The starting design was a helical minibinder of 85 residues, which laid its first two helices against a mostly helical face of a bacterial YbjN domain-containing protein.

Target sequence: MDWITEAKRLFRMEKPEHFTNYRHCEECEEHDQTLIGATLDSIGLEELGNPGWDPICFATNEGKKYYMPALIRLSLETLDNDFYFAQLLFHLEYDGENNDLFLSCSPEQRAFIGSFIEFFVLNHAEALEQNYSDSEALRAYGIWSKTPE

Starting binder sequence: MSAFIKGGIYFLKMIKKFVGDMKDKNPENIGFAKVLKRAAFDIYEMLEEEIEEIEDPEEREETKQEAEDLHAETLEVFEEWNLDN

The two are predicted to dock like this:
């Protein structure tokens, strides 16, 4: 499966005018401007790769959905260094069953993300182990592979 | 052994370890265990199909035995959770 092309199809939407609660503080505003100024195809580790300064942590669920194809692209591009999949996992498993992004996604979007996690574990197990992301991957998988109800 | 078979065996080992390390049987963890039990069955089914395609009979039989043993060990972990309700 071409994961990036499928992500662009399932998460296709118009770019939001704002990605964060930008009026709340200067930090929120700065992250908002970073995400406004980037594009799906160009956004990279310069914008997203620092866990201590991650605009996606501040993004609304719509903002996270808009950039999901880029998050998947980065996860696939960084197996050997920086290992962005660990940051993606945080966004997918934060707050467990109450993860707002999961709750906001359609059944098809949920199934896609669950399938991506499964694929990553099946094909990149050594990278997961070397980056101490095993438990987070299973926790995210458990959330995103739940059937409705 | 193909990369897919190695990944599937690794996935079962992860499930076994993760569920085996979960001690609290709270509703969230019961939900995780149910999802992971279904995943373990699905992964094993996929492994059976892939293992049957191994051309070398000795490699095929050894790999089949490893996967069967691991799946049985993984199911034993789930039995402690009483998930069939």

On the binder's first helix, Y10 rested against target A125 and formed a hydrogen bond with D134. Binder F11 sat among target E118, V121, L122, L138 and Y141, with M14 and F18 continuing the contact along L138. On the second helix, F32, V35, L36 and A39 covered the target stretch from Y141 to K146, while E28 reached target E97 and M46 met target L122. Every structure and outcome described here came from computation, and none was measured in an assay.

The first round combined Y10R, F11L, G31K and V35A, and the variant was expected to bind less tightly than the starting design. It could not be placed reliably on the target. Binder Y10 and F11 had given up their aromatic rings, and V35 lost much of the bulk it had set against target G142, S145 and K146. The lysine at 31 also put a positive charge near target K146. Any of these could have contributed.

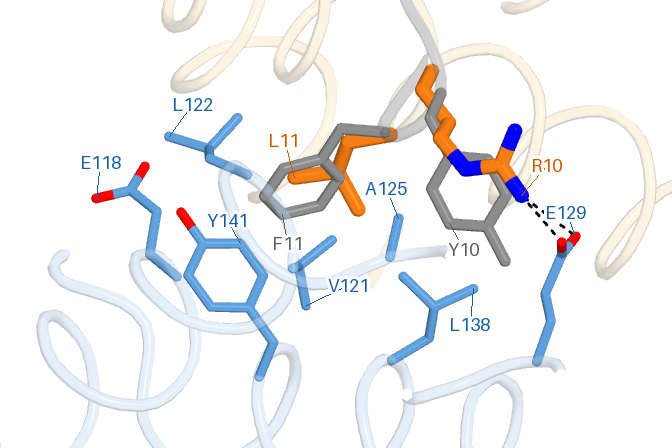
F11L and Y10R near target V121, L122, A125 and L138, with old side chains in gray, new ones in orange and target residues in blue. Each close-up shows one of several predicted models, with close polar atoms joined by dashes; the discussion ignores those that don't recur across predictions.

In the G7V and V35D variant, predicted recognition of the target was poorer than in the starting design, and the binder's position became uncertain. Binder G7 had only grazed target L122, so valine added bulk at the margin. Aspartate at 35 brought a charge against target G142, where shedding its water could have been costly despite the nearby K146.

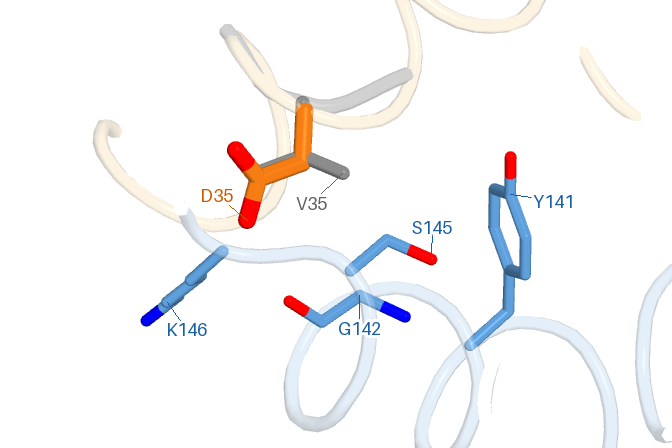
V35D, overlaid on the earlier pose, with target Y141, G142, S145 and K146.

G7Q and Y10L, when compared with the starting design, produced looser predicted binding, with no dependable pose. Leucine at 10 could offer a nonpolar surface to target A125, but it had no hydroxyl for the hydrogen bond to D134. Glutamine at 7 again enlarged a glycine near target L122, and the two effects could not be separated.

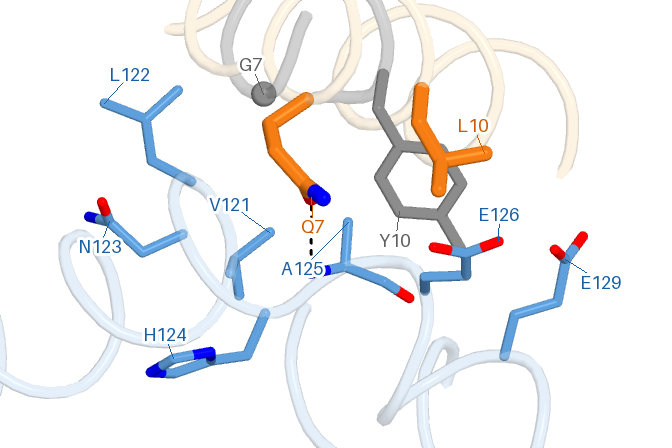
Y10L and G7Q with target V121, L122, A125 and E129.

As a result of F18K, computed affinity decreased, and the model no longer settled on a pose. The binder's phenylalanine had lain against target S135, L138 and R139. A flat ring can cover a leucine and lie along an arginine, whereas lysine probably offered less nonpolar surface and brought its charge close to the like charge of R139.

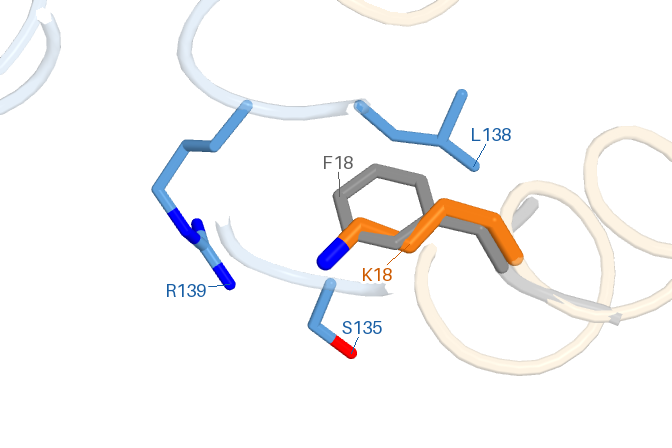
F18K, overlaid on the earlier pose, with target S135, L138 and R139.

Predicted affinity for the G7R variant went down, again without a trustworthy placement. The glycine's light contact with target L122 explained little by itself. Since valine, glutamine and arginine at binder position 7 had all appeared in poorer variants, space there may have been limited, although only arginine was tried alone.

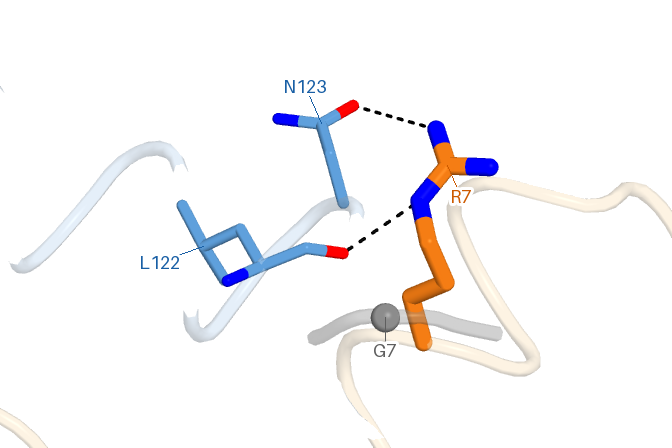
G7R beside target L122 and N123.

The variant carrying M14L, F18K, V35A and A39F was expected to bind less tightly than the starting design, and its pose was unresolved. F18K had already lowered the prediction alone, so little could be learned about its companions. Leucine at 14 put a branched chain where flexible methionine had fitted among target V121, D134 and L138. On the second helix, position 35 shrank while position 39 gained a ring that may have crowded target Y141.

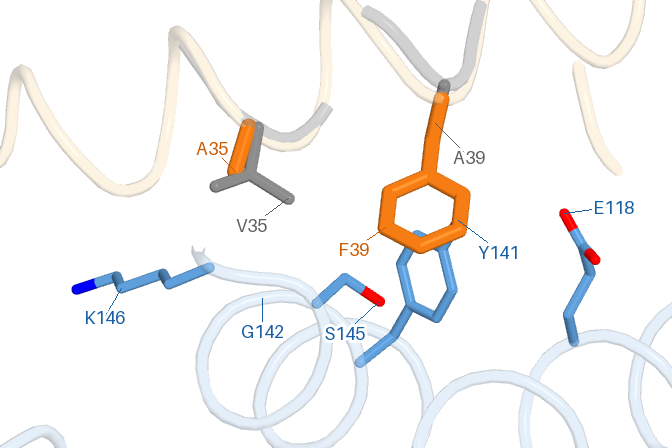
V35A and A39F, overlaid on the earlier pose, with target Y141, G142, S145 and K146.

With F11W and I15V, modelled recognition was poorer than in the starting design, and no clear binding mode emerged. Tryptophan kept binder position 11 aromatic, but its larger ring may not have fitted the space bordered by target V121, L122 and L138. Valine shortened a side chain that had only brushed L138, and its share of the loss was unknown.

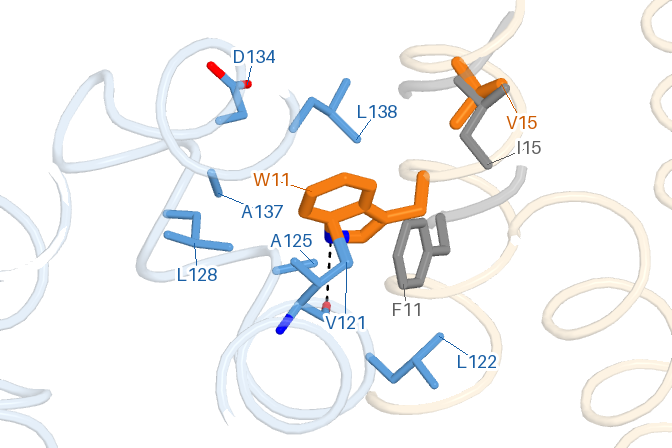
F11W and I15V with target V121, L122, A125 and L138.

G8A and M46R, set against the starting design, produced tighter predicted binding. Alanine at 8 kept the glycine's faint contact with target L122 and, as a better helix former, may have steadied the binder's first helix. Arginine at 46 lay more loosely on L122 than methionine had, but came within reach of target E118, an opposite charge. Either swap could have accounted for the gain, and both were carried forward in the best design so far.

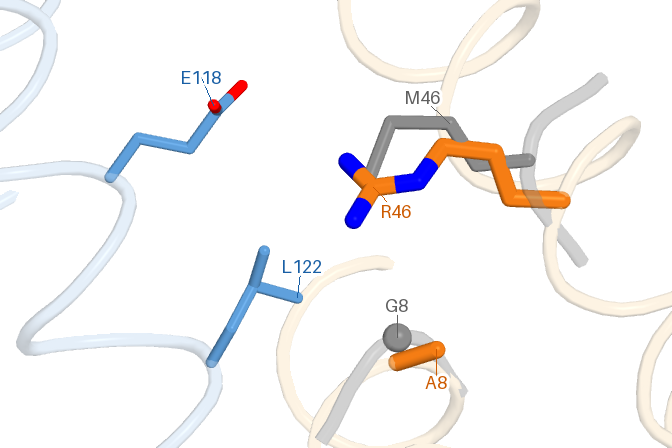
M46R and G8A with target E118 and L122.

As a result of I5V, predicted affinity fell below that of the best design so far, and the pose became unreliable. Binder I5 had made no lasting contact with the target, so the interface did not explain this result. The missing methyl group may have mattered to the binder's own fold.

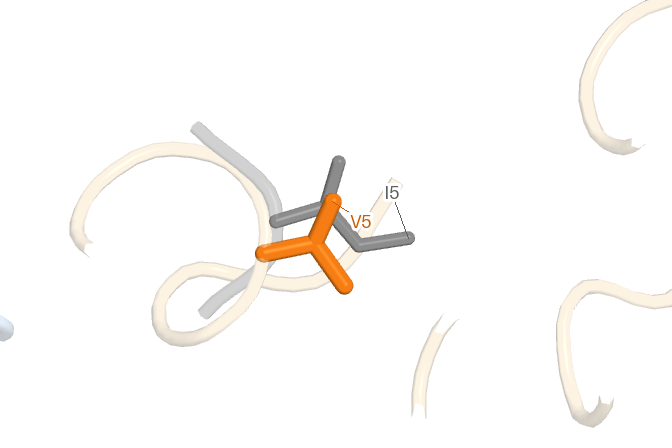
I5V, with no target residue near enough to be drawn.

Predicted affinity for the F11M and M14K variant went down sharply, and the binder had no well-defined position. Both original residues had shared target V121 and L138. Methionine at 11 replaced a rigid ring with a flexible chain, and lysine at 14 brought a charge onto this nonpolar patch. Any attraction to target D134 was apparently too little to compensate.

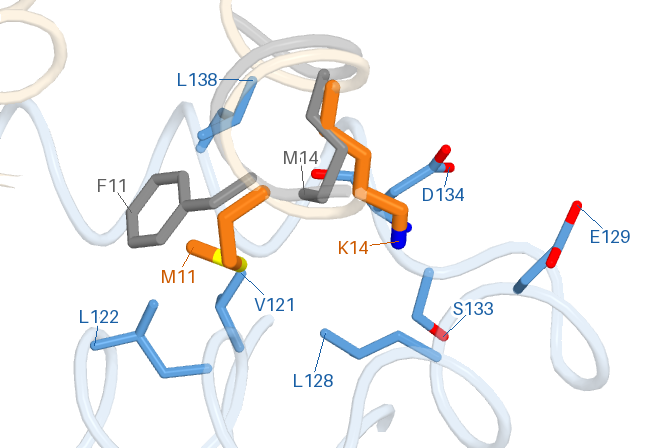
F11M and M14K, overlaid on the earlier pose, with target V121, L122, D134 and L138.

The F11I, E28R, F32Q and V35Y variant was expected to bind far less tightly than the best design so far, and could not be docked with confidence. Binder E28 had been hydrogen-bonded to the backbone of target E97 while lying close to its like charge, so arginine there had a plausible partner. However, the rings at 11 and 32 were removed together, the latter from what was by then a seat on target L138, R139 and G142. A large tyrosine also took the place of V35. These changes may have masked any benefit from the charge reversal.

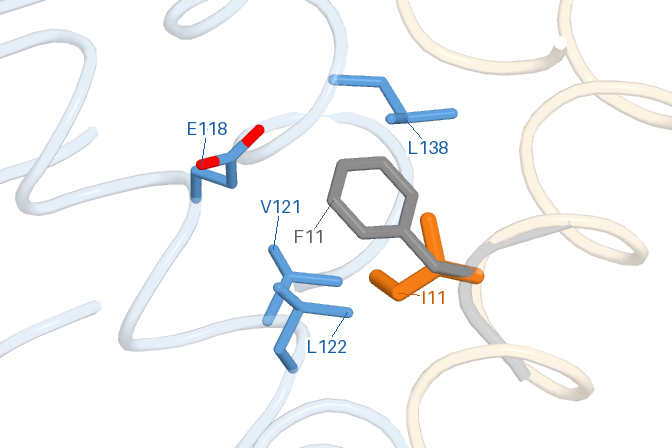
F11I, overlaid on the earlier pose, with target E118, V121, L122 and L138.

In the F32Y variant, predicted recognition was greatly improved over the best design so far. The ring kept its contacts with target R139 and G142 and exchanged L138 for I143. Elsewhere, binder Y10 regained the hydrogen bond to target D134 seen at the start. No hydrogen bond was seen for the new hydroxyl, so the gain may have come from a better seating of the ring and of the binder as a whole. This single swap was kept.

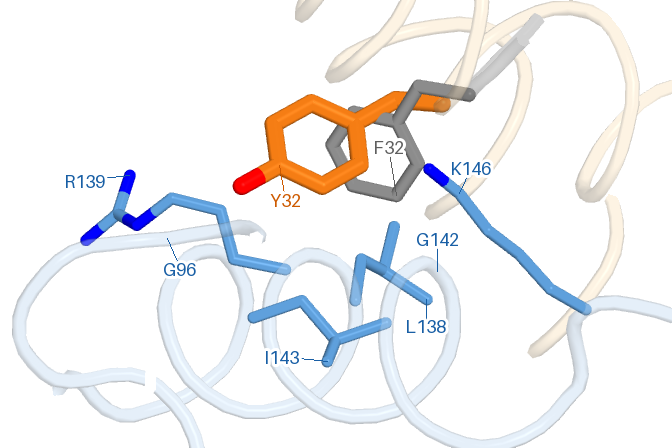
F32Y with target L138, R139, G142 and I143.

F4Y and F11P, compared with the best design so far, produced much looser predicted binding and no credible pose. Proline removed the ring from the target patch around V121 and L138, and its lack of a backbone amide hydrogen probably disrupted the binder's first helix. That would have obscured any effect of adding a hydroxyl to F4, which had rested on target L122.

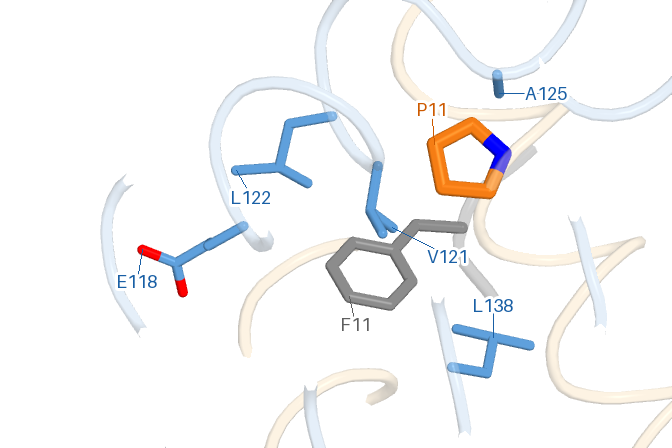
F11P with target E118, V121, L122 and L138.

As a result of A3I and I15M, computed affinity increased. Isoleucine at 3 still skimmed target L122 and now reached N123 as well, while methionine at 15 kept a light contact with target L138. A little more nonpolar coverage at the rim may have helped, though the contacts changed too little to explain the gain fully. Both swaps joined the best design so far.

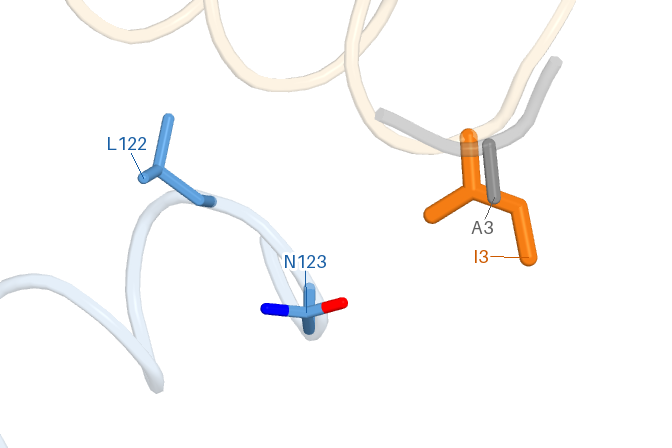
A3I beside target L122 and N123.

Predicted affinity for the A8K and Y10E variant dropped steeply. Binder Y10 had spread across target V121, A125 and E129 and bonded to D134, whereas glutamate kept only a glancing contact with A125. Its negative charge was probably unwelcome near E129 and D134. Lysine at 8 grazed target L122 as alanine had. The binder shifted, parting F4 from L122 and M14 from V121, and breaking the hydrogen bond between E28 and the backbone of target E97.

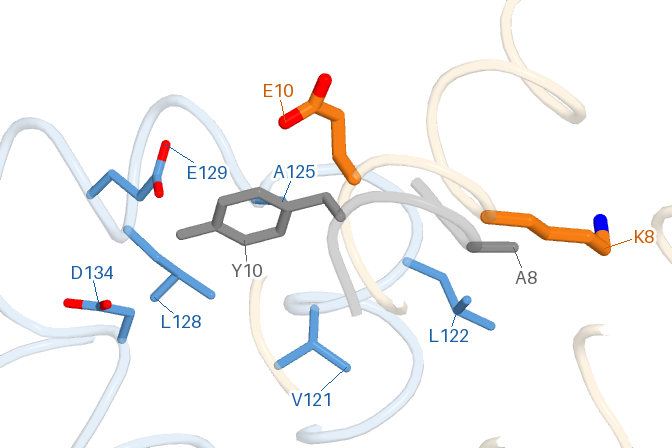
Y10E and A8K with target L122, A125, E129 and D134.

The F11I and Y32W variant was expected to bind much less tightly than the best design so far. The binder adopted a different pose, in which I11 met target D54, C57 and F58 and W32 had no persistent partner. Isoleucine may have filled the original site of F11 poorly, or tryptophan may have been too broad for the place of Y32.

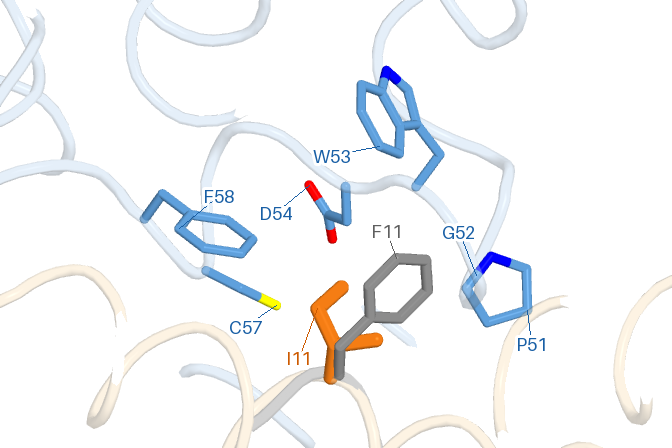
F11I, with the earlier binder overlaid on the new pose, near target D54, C57 and F58.

With L36F, K37Y, F41I and A72G, modelled recognition was improved over the best design so far. Binder L36 had met only target Y141, while phenylalanine also covered L138 and G142. Positions 37, 41 and 72 stayed clear of the target before and after, making L36F the most direct explanation, though it was not tested alone. Binder I3 settled more firmly against N123, while M14 left V121, F18 left S135 and E28 lost its backbone hydrogen bond. All four swaps were kept.

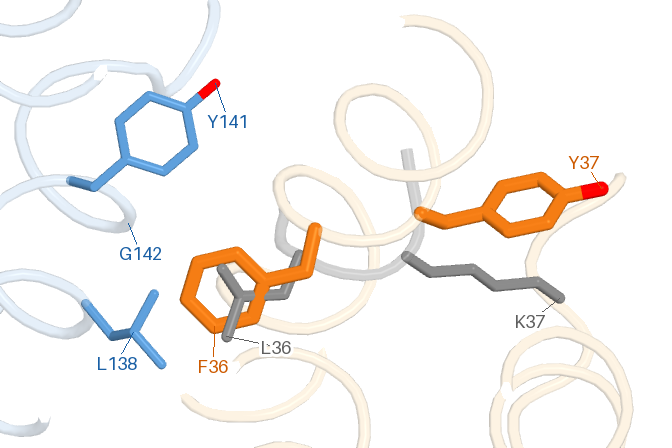
L36F and K37Y, with target L138, Y141 and G142.

F18K, made in the best design so far, produced far looser predicted binding and left the pose undetermined. The binder's ring had still covered target L138 and R139. As in the earlier trial of this swap, lost coverage and repulsion from R139 were the likely causes, and the accumulated changes did not make up for them.

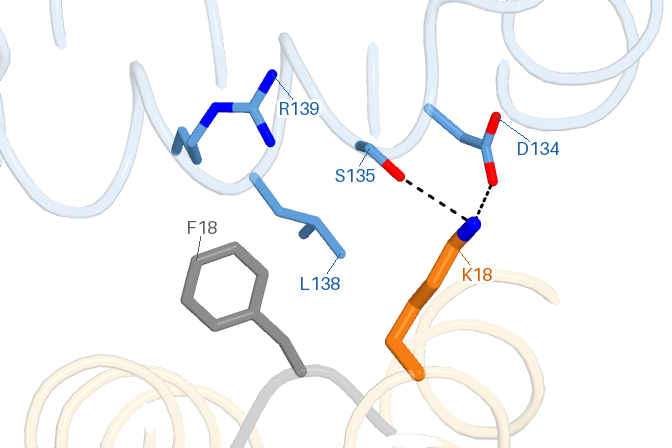
F18K with target D134, S135, L138 and R139.

The best design overall carried A3I, G8A, I15M, F32Y, L36F, K37Y, F41I, M46R and A72G. It was predicted to bind far more tightly than the starting design, through a confidently modelled interface.

Final binder sequence: MSIFIKGAIYFLKMMKKFVGDMKDKNPENIGYAKVFYRAAIDIYERLEEEIEEIEDPEEREETKQEAEDLHGETLEVFEEWNLDN

In this complex, binder R46 formed a salt bridge with target E118, and binder R38 made a hydrogen bond to target T147. Y10 still covered target V121, A125 and E129, although its hydrogen bond to D134 was no longer seen.

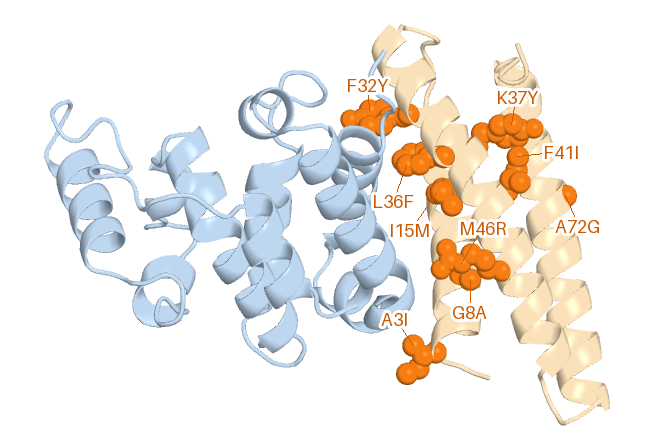
The whole final complex, with the target in pale blue, the binder in pale orange and the side chains that differ from the start as orange spheres.

The predictions favored a binder that covered target V121, L122, L138, Y141 and G142 with aromatic and nonpolar side chains of suitable size. The clearest evidence, from single swaps, supported phenylalanine over lysine at binder position 18 and tyrosine over phenylalanine at 32, both beside target R139. Combined swaps pointed to keeping Y10, F11, M14 and V35, and every variant that replaced F11 fared worse. Phenylalanine at 36, isoleucine at 3 and an arginine at 46 facing target E118 belonged to favored combinations, without individual proof. The predictions argued against charges on the nonpolar patch, like charges near target R139, E129 or D134, a larger residue at position 7, proline within the first helix, and shortening I5, even though it lay away from the target.